# Mutating a minibinder against an acyl-CoA thioesterase

The target is an acyl-CoA thioesterase from Alphaproteobacteria.

Target sequence: MAYKDDARRLAVESWAWQLLVPTRFADMDPNRHLNNTAIARLCEEGRVRFHWHLRKAHPAIGHPHFLVAHVGVDYLAEGHYPHDVTLGLAVTRVGSSSYTIAQGLFQVRQGALRAFALAESVLVHRDEAMRPLAMPAALTAALGEYGLR

Starting binder: HSDDDDSGLNPEERAFLKEYLALSIAQRNKLRKSKEKKEKEVEKLKQKLLSGEAENFDATFSKIMALQAEIKDLAEMIEVLESQIDILKELLSQ

A model of the two together, with the target as the first chain:
Amino acid sequence: MAYKDDARRLAVESWAWQLLVPTRFADMDPNRHLNNTAIARLCEEGRVRFHWHLRKAHPAIGHPHFLVAHVGVDYLAEGHYPHDVTLGLAVTRVGSSSYTIAQGLFQVRQGALRAFALAESVLVHRDEAMRPLAMPAALTAALGEYGLR
Amino acid sequence: HSDDDDSGLNPEERAFLKEYLALSIAQRNKLRKSKEKKEKEVEKLKQKLLSGEAENFDATFSKIMALQAEIKDLAEMIEVLESQIDILKELLSQ
């Protein structure tokens, strides 16, 4: 997907749901930059924490289960250890059995938070047999509250 | 069969996932080519060390180590994409 076509993703204030995630020494490549595996790990942390938040803030959704069918990342600039990452997360599409999360990863550069990576993940609601399962109305309503601003 | 037996993926979602499958395959192939290029470069540099043609052993060795780290990162990214491709193919086969 063409993340750069939506300028809101480059502005930290567009992301109503955010968290601060520390980096780890093991996240560095030999040039002191966050490696691609570290960025994937940070995106996963954001998704897990968002789902915990959803269940807590919206108890009526119960315990939905998802397959992660796709994760894509646009690498815009270098991220750096040991600085924390401001991770923004938004829901940008809600289908009948699936939804899309966008994520923006920001660090301070020249006095301002600047995006260094943008991610997109496709999650498919599923049953115990790993088959797609329609999302209940409570879940789709809850997801609809987390759009980009 | 009846309309009540339809799966959870509607036709719009199915088309959407097909697009992601194509994008994932294209990206996996691109990374495989990049990995292959780096593997060939490592082999060439190793031959320079073994033949004594490397003017600076430490610099050549450092280039090899950096390329091997990049190759490892590419291999991990390819593994994730292959898993995503498998999931998408399974979802779309239904």

Every structure and outcome here is a computed prediction, with no binding measurements behind it.

## 1. E13R/M77L

On the binder's first helix, Glu13 hydrogen-bonds to the target's Ser96–Ser98 stretch; on its second, Met77 rests against target Asn36. Grafting E13R/M77L onto the parent sequence, the best design so far, greatly loosens its predicted grip. No reliable pose emerges. Arginine may suit the site poorly, since it cannot accept glutamate's hydrogen bonds and brings positive charge near target Arg93.

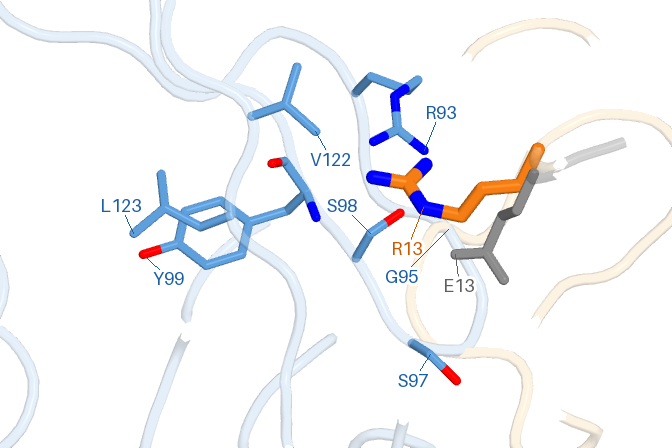
E13R laid onto the parent's pose near target Arg93, Gly95, Ser97 and Ser98, with the old side chain gray, the new one orange and target residues blue. Here and below, any dashes link polar atoms that lie close in one sampled model; the text goes by what most predictions agree on, which may be fewer bonds.

## 2. L9R/E13D/L88F

Binder Leu9, in a loop, touches target Pro132, Glu13 holds the target's serines, and Leu88 meets target Ala69. The predicted consequence is much weaker binding. The complex cannot be modelled confidently, so the three mutations are hard to disentangle.

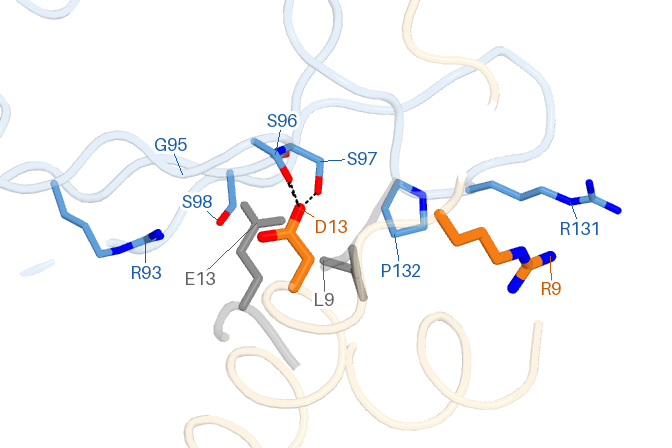
E13D and L9R near target Arg93, Ser96, Ser97 and Pro132.

## 3. E13D/F16T

One turn from Glu13, binder Phe16 lies across target Arg93 and Val122. Following E13D/F16T, predicted binding is enhanced, and this mutant becomes the parent sequence.

Asp13 keeps hydrogen bonds to the serine stretch and adds a salt bridge to target Arg93, which Thr16 still touches. Binder Leu17 also picks up target Val124. Removing the phenyl ring may let the arginine reach the shorter acid. Evidently E13D is acceptable in the right company.

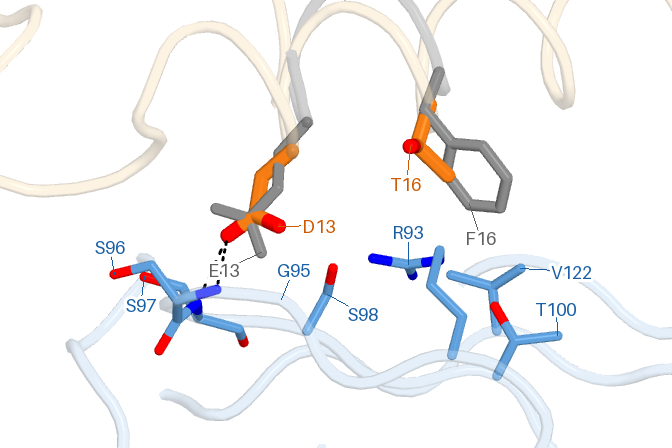
E13D and F16T near target Arg93, Ser96, Ser98 and Val122.

## 4. L9K/D13N/Y20F

Binder Leu9 contacts target Pro132, Asp13 pairs with target Arg93, and Tyr20 hydrogen-bonds to target Glu120. This mutant should bind far less avidly than the parent sequence. Its placement is uncertain, though asparagine lacks the charge for the salt bridge and phenylalanine lacks the hydroxyl for the hydrogen bond.

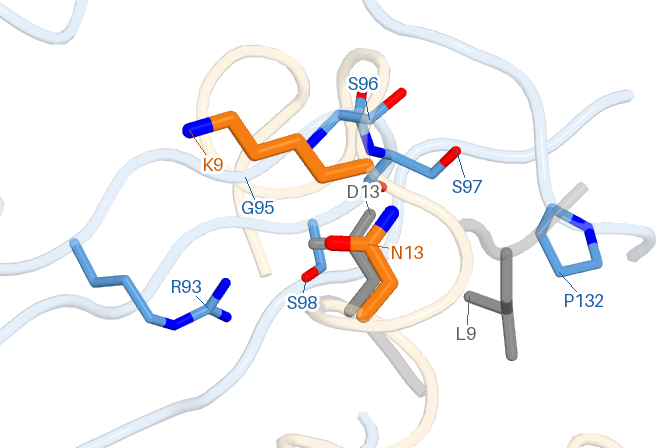
D13N and L9K laid onto the parent's pose near target Arg93, Ser96 and Pro132.

## 5. L17G/D73E/M77I

Binder Leu17 touches target Val124, Asp73 hydrogen-bonds to target Asn36 and Thr37, and Met77 meets target Asn36 and Tyr75. The mutant is predicted to underperform the parent sequence badly. No convincing pose appears. Glutamate may overreach the backbone groups that aspartate holds, while glycine sacrifices packing and tends to destabilize helices.

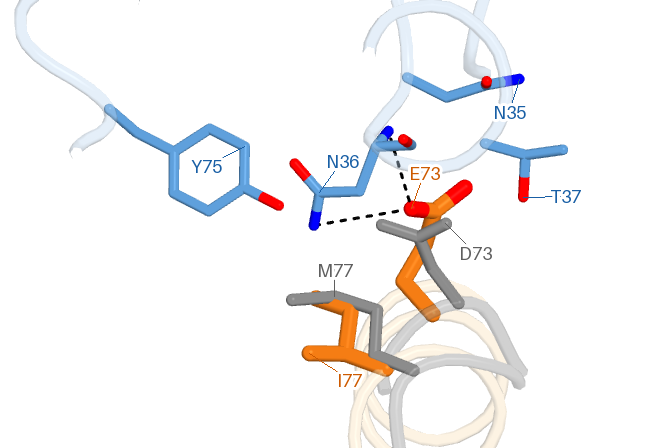
D73E and M77I near target Asn35, Asn36, Thr37 and Tyr75.

## 6. L17M/A66D/L88N

Binder Leu17 and Leu88 lean on target Val124 and Ala69, respectively, while Ala66 grazes target Asn31. Following these mutations, the modelled complex shows essentially unchanged binding, and the parent sequence stays.

Met17 spans target Val122 and Val124, whereas Asp66 and Asn88 make only glancing contact. Small gains and losses may cancel.

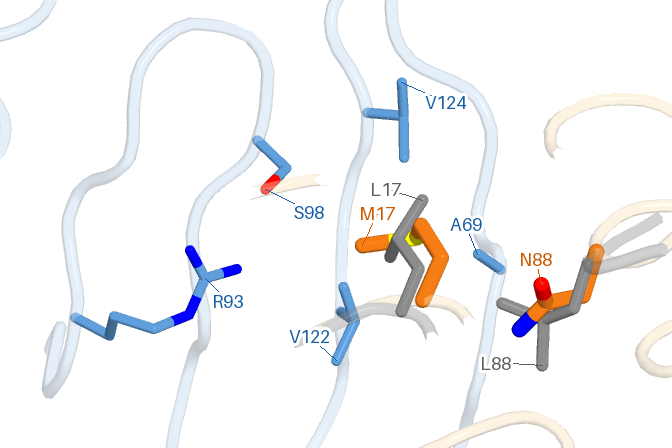
L17M and L88N near target Ala69, Val122 and Val124.

## 7. Y20L/D73I/Q94K

Binder Tyr20 covers target His70, Glu120 and Val122, Asp73 holds target Asn36 and Thr37, and the terminal Gln94 skims target Met130–Pro132. Grafting in these mutations sharply loosens the predicted grip. The model finds no dependable pose. One plausible cause is that isoleucine cannot make Asp73's side-chain hydrogen bonds.

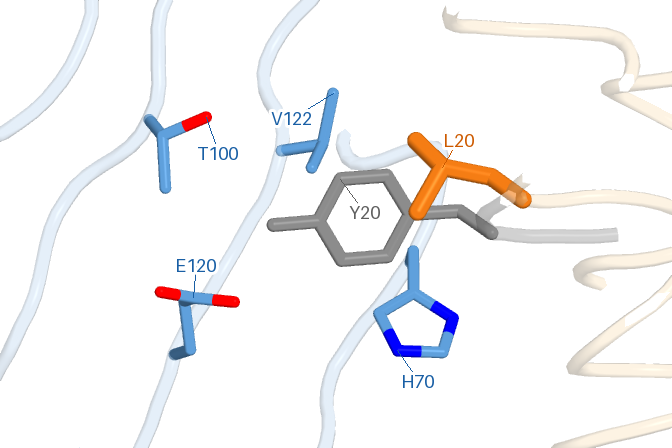
Y20L near target His70, Glu120 and Val122.

## 8. L17M/L23R/L88Y

Binder Leu17 contacts target Val124, Leu23 brushes target His70, and Leu88 sits on target Ala69. The expected consequence is severely weakened binding, with no trustworthy pose. Met17 is tolerated in mutant 6, so suspicion falls on the added charge of Arg23 or the bulk of Tyr88.

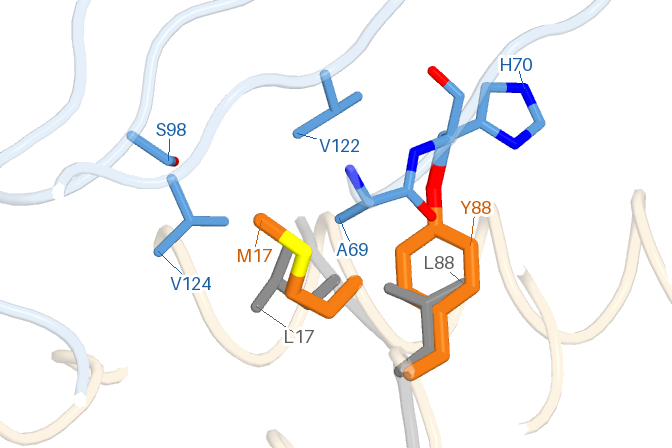
L88Y and L17M near target Ala69, His70, Val122 and Val124.

## 9. L17I/M77T/L88F

Binder Leu17, Met77 and Leu88 rest on target Val124, Asn36 and Ala69, respectively. Following these mutations, predicted binding is greatly reduced.

Phe88 reaches target Ala69 and His70, but Ile17 and Thr77 nearly lose their partners, and binder Gly8 drops its backbone hydrogen bond to target Ser97. The two β-branched side chains probably lack the necessary reach.

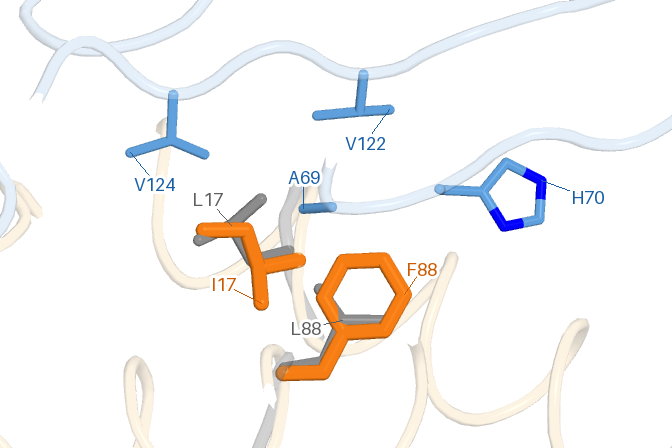
L88F and L17I near target Ala69, His70 and Val124.

## 10. D13Y/D73T/Q84I

Binder Asp13 pairs with target Arg93, Asp73 holds target Asn36 and Thr37, and Gln84 hydrogen-bonds to the backbone of target Val71. This mutant should bind much less avidly than the parent sequence. It cannot be placed with confidence, perhaps because it disturbs polar anchors on both helices at once.

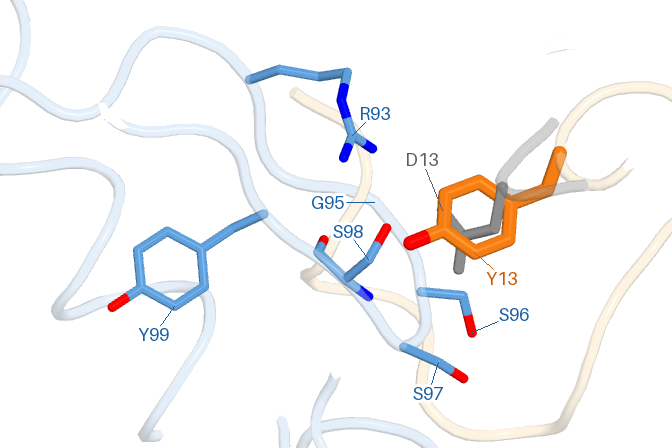
D13Y laid onto the parent's pose near target Arg93 and Gly95–Ser98.

## 11. L9F/L91W

Binder Leu9 and Leu91 share target Pro132, and Leu91 also touches target Leu67 and Val124. The mutant is predicted to fall far short of the parent sequence.

Phe9 adds contacts with target Ser97 and Val124, but Trp91 loses Pro132, and binder Asp73 and Ile87 each give up an interaction. Two aromatic rings may crowd this patch and shift the second helix.

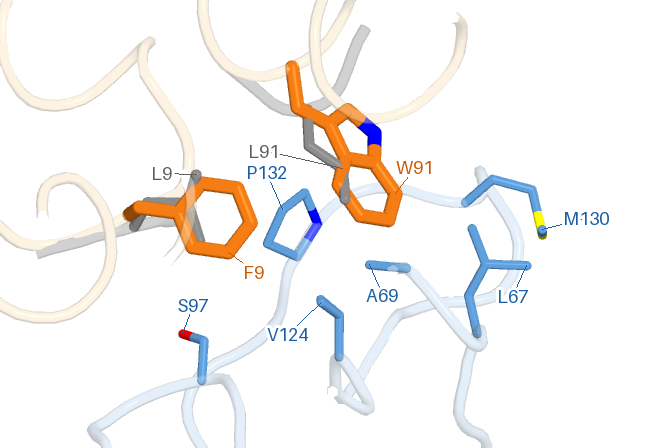
L91W and L9F near target Leu67, Ser97, Val124 and Pro132.

## 12. K37A/L88T/E90M

Binder Lys37 and Glu90 have no lasting target contacts, while Leu88 touches target Ala69. Following K37A/L88T/E90M, the modelled complex shows improved binding, making this the parent sequence.

Thr88 hydrogen-bonds to the backbone of target Ala69, Met90 settles against target Met130, and binder Ala37 remains away from the interface. A satisfied backbone group and extra hydrophobic contact could both contribute.

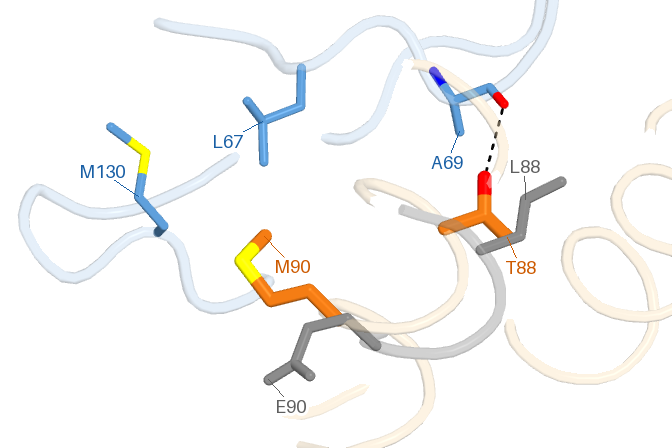
L88T and E90M near target Leu67, Ala69 and Met130.

## 13. L9P/L91I/Q94F

Binder Leu9, Leu91 and Gln94 all touch target Pro132, with Leu91 also on target Leu67 and Val124. Grafting this trio onto the parent sequence loosens its predicted grip. Each replacement keeps the same partners, and contacts elsewhere are both gained and lost, so there is no clear explanation.

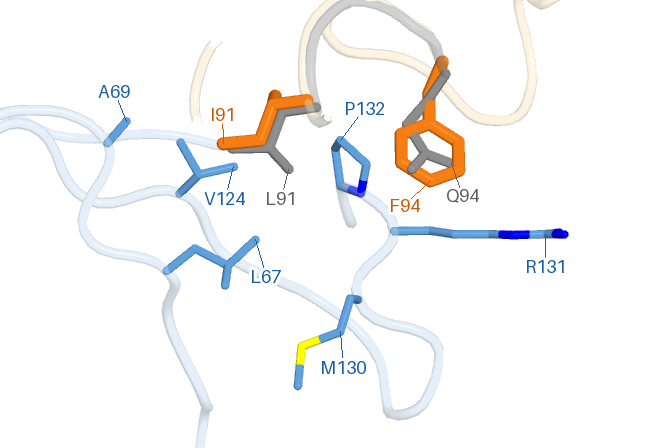
L91I and Q94F near target Leu67, Val124, Arg131 and Pro132.

## 14. D6T/T16V/L17G

Binder Asp6 shares a backbone hydrogen bond with target Ala134, while Thr16 and Leu17 touch target Arg93 and Val124, respectively. The computed consequence is a steep loss of binding.

Val16 keeps its partner, but Thr6 loses the hydrogen bond and Gly17 has no stable contact. Leaving target Val124 less covered is a likely cost.

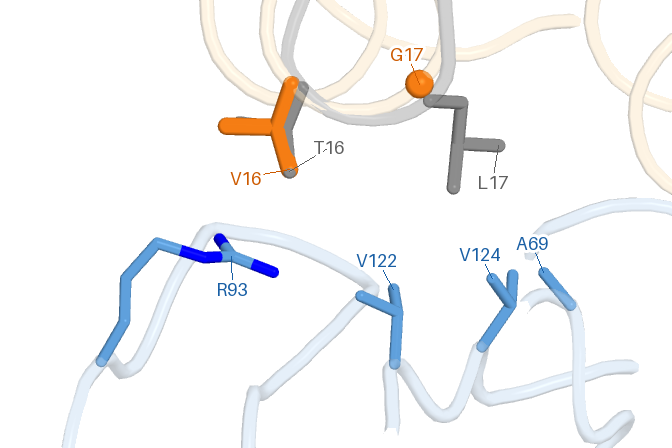
T16V and L17G near target Arg93, Val122 and Val124.

## 15. D13S/Q84G/L91I

Binder Asp13 pairs with target Arg93, Gln84 bonds to the backbone of target Val71, and Leu91 fills the patch beside target Val124. Following these mutations, predicted binding is drastically reduced, and the pose is unresolved. Ile91 keeps its contacts in mutant 13, so removing the acid and the glutamine side chain probably accounts for the further damage.

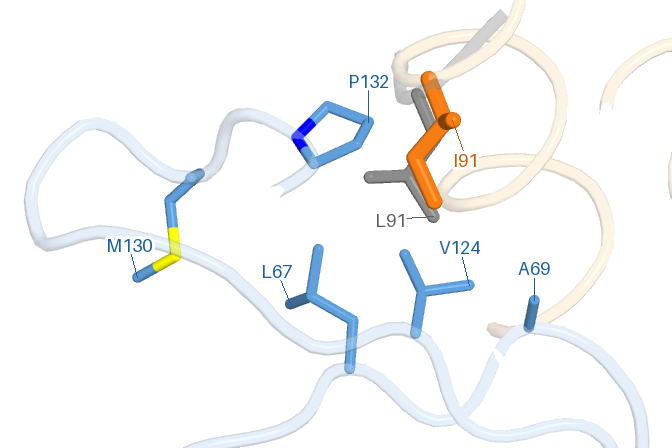
L91I near target Leu67, Val124 and Pro132.

## 16. D73H/L91S

Binder Asp73 hydrogen-bonds to the backbone of target Asn36 and Thr37, while Leu91 nestles among target Leu67, Val124 and Pro132. This mutant should bind far less avidly than the parent sequence.

Both replacements hardly reach the target. Histidine seems a poor fit for the aspartate's site, and serine too small and polar for the leucine's.

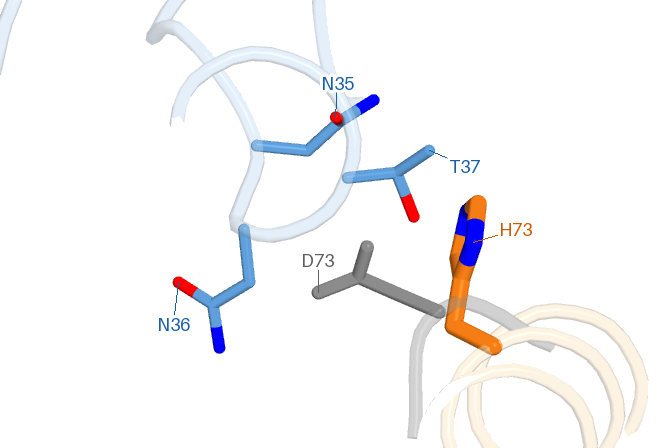
D73H near target Asn35, Asn36 and Thr37.

## 17. L9A/L17E/E70W

Binder Leu9 and Leu17 contact target Pro132 and Val124, respectively, and Glu70 grazes target Asn31. The mutant is expected to underperform the parent sequence by a wide margin. No credible pose is found, but placing a charge against the target's valine is probably costly.

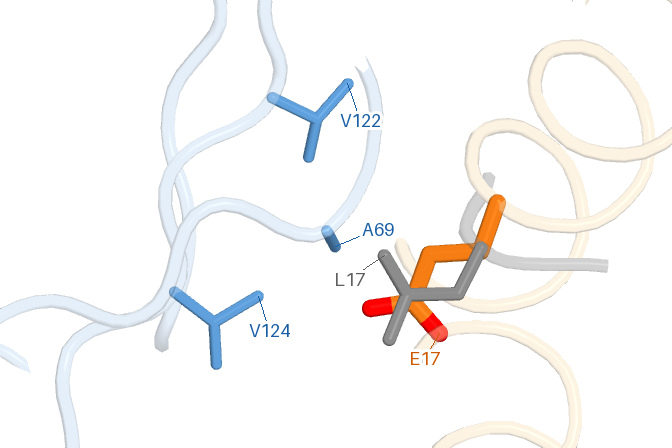
L17E near target Ala69, Val122 and Val124.

## 18. Y20A/A66L/Q84H

Binder Tyr20 covers target His70, Glu120 and Val122, Ala66 brushes target Pro30, and Gln84 bonds to the backbone of target Val71. Following Y20A/A66L/Q84H, the modelled complex shows improved binding, and the mutations are kept.

His84 lies along target Val68–Val71, Leu66 meets target Pro30, and Ala20 still touches target His70. Binder Thr16 now reaches target Val122. Broader packing apparently outweighs the lost hydrogen bonds of Tyr20 and Gln84, though no single mutation can take the credit.

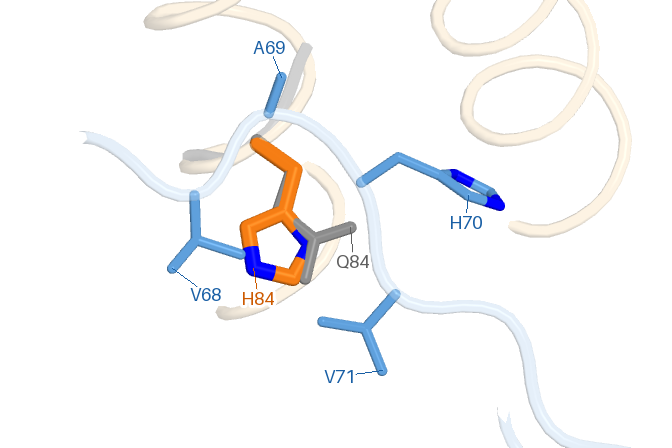
Q84H near target Val68, Ala69, His70 and Val71.

## What the predictions favor

The best design is mutant 18, carrying E13D/F16T/Y20A/K37A/A66L/Q84H/L88T/E90M. It has a confidently modelled interface and is predicted to bind far better than the starting binder.

Final binder: HSDDDDSGLNPEDRATLKEALALSIAQRNKLRKSKEAKEKEVEKLKQKLLSGEAENFDATFSKIMLLQAEIKDLAEMIEVLESHIDITKMLLSQ

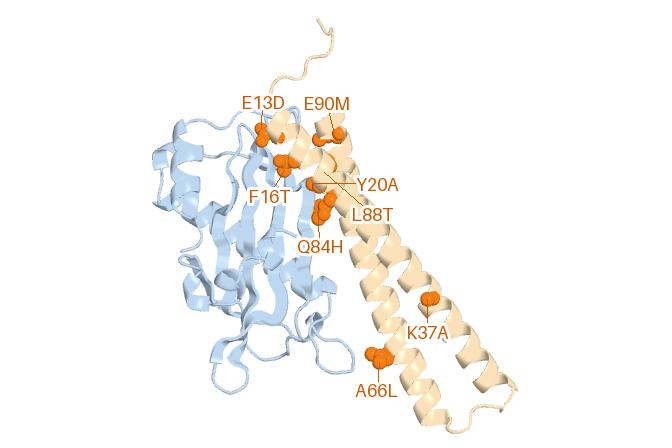
The final complex, with the target pale blue, the binder pale orange and side chains that differ from the start as orange spheres.

Because the mutations come in groups, preferences at single positions are inferences. The predictions favor two short acids on the binder: Asp13 for target Arg93 and Ser96–Ser98, and Asp73 for the backbone of target Asn36 and Thr37. Every mutant that replaces either aspartate fares much worse.

Around these anchors, they favor medium-sized hydrophobic side chains. Binder Leu9, Leu17 and Leu91 cover the patch formed by target Leu67, Val124 and Pro132, with methionine also tolerated at 17. Binder Met77, Leu66 and Met90 reach target Asn36, Pro30 and Met130, respectively. Along the target's Val68–Val71 strand, binder His84 supplies a flat ring and Thr88 a hydrogen bond, while small residues suffice at binder positions 16 and 20.

The changes to avoid on the binder are those seen only in mutants with poorer predicted binding: charge at 9 or 17, glycine at 17, β-branching at 77, aromatic bulk at 88 or 91, and a small polar residue at 91.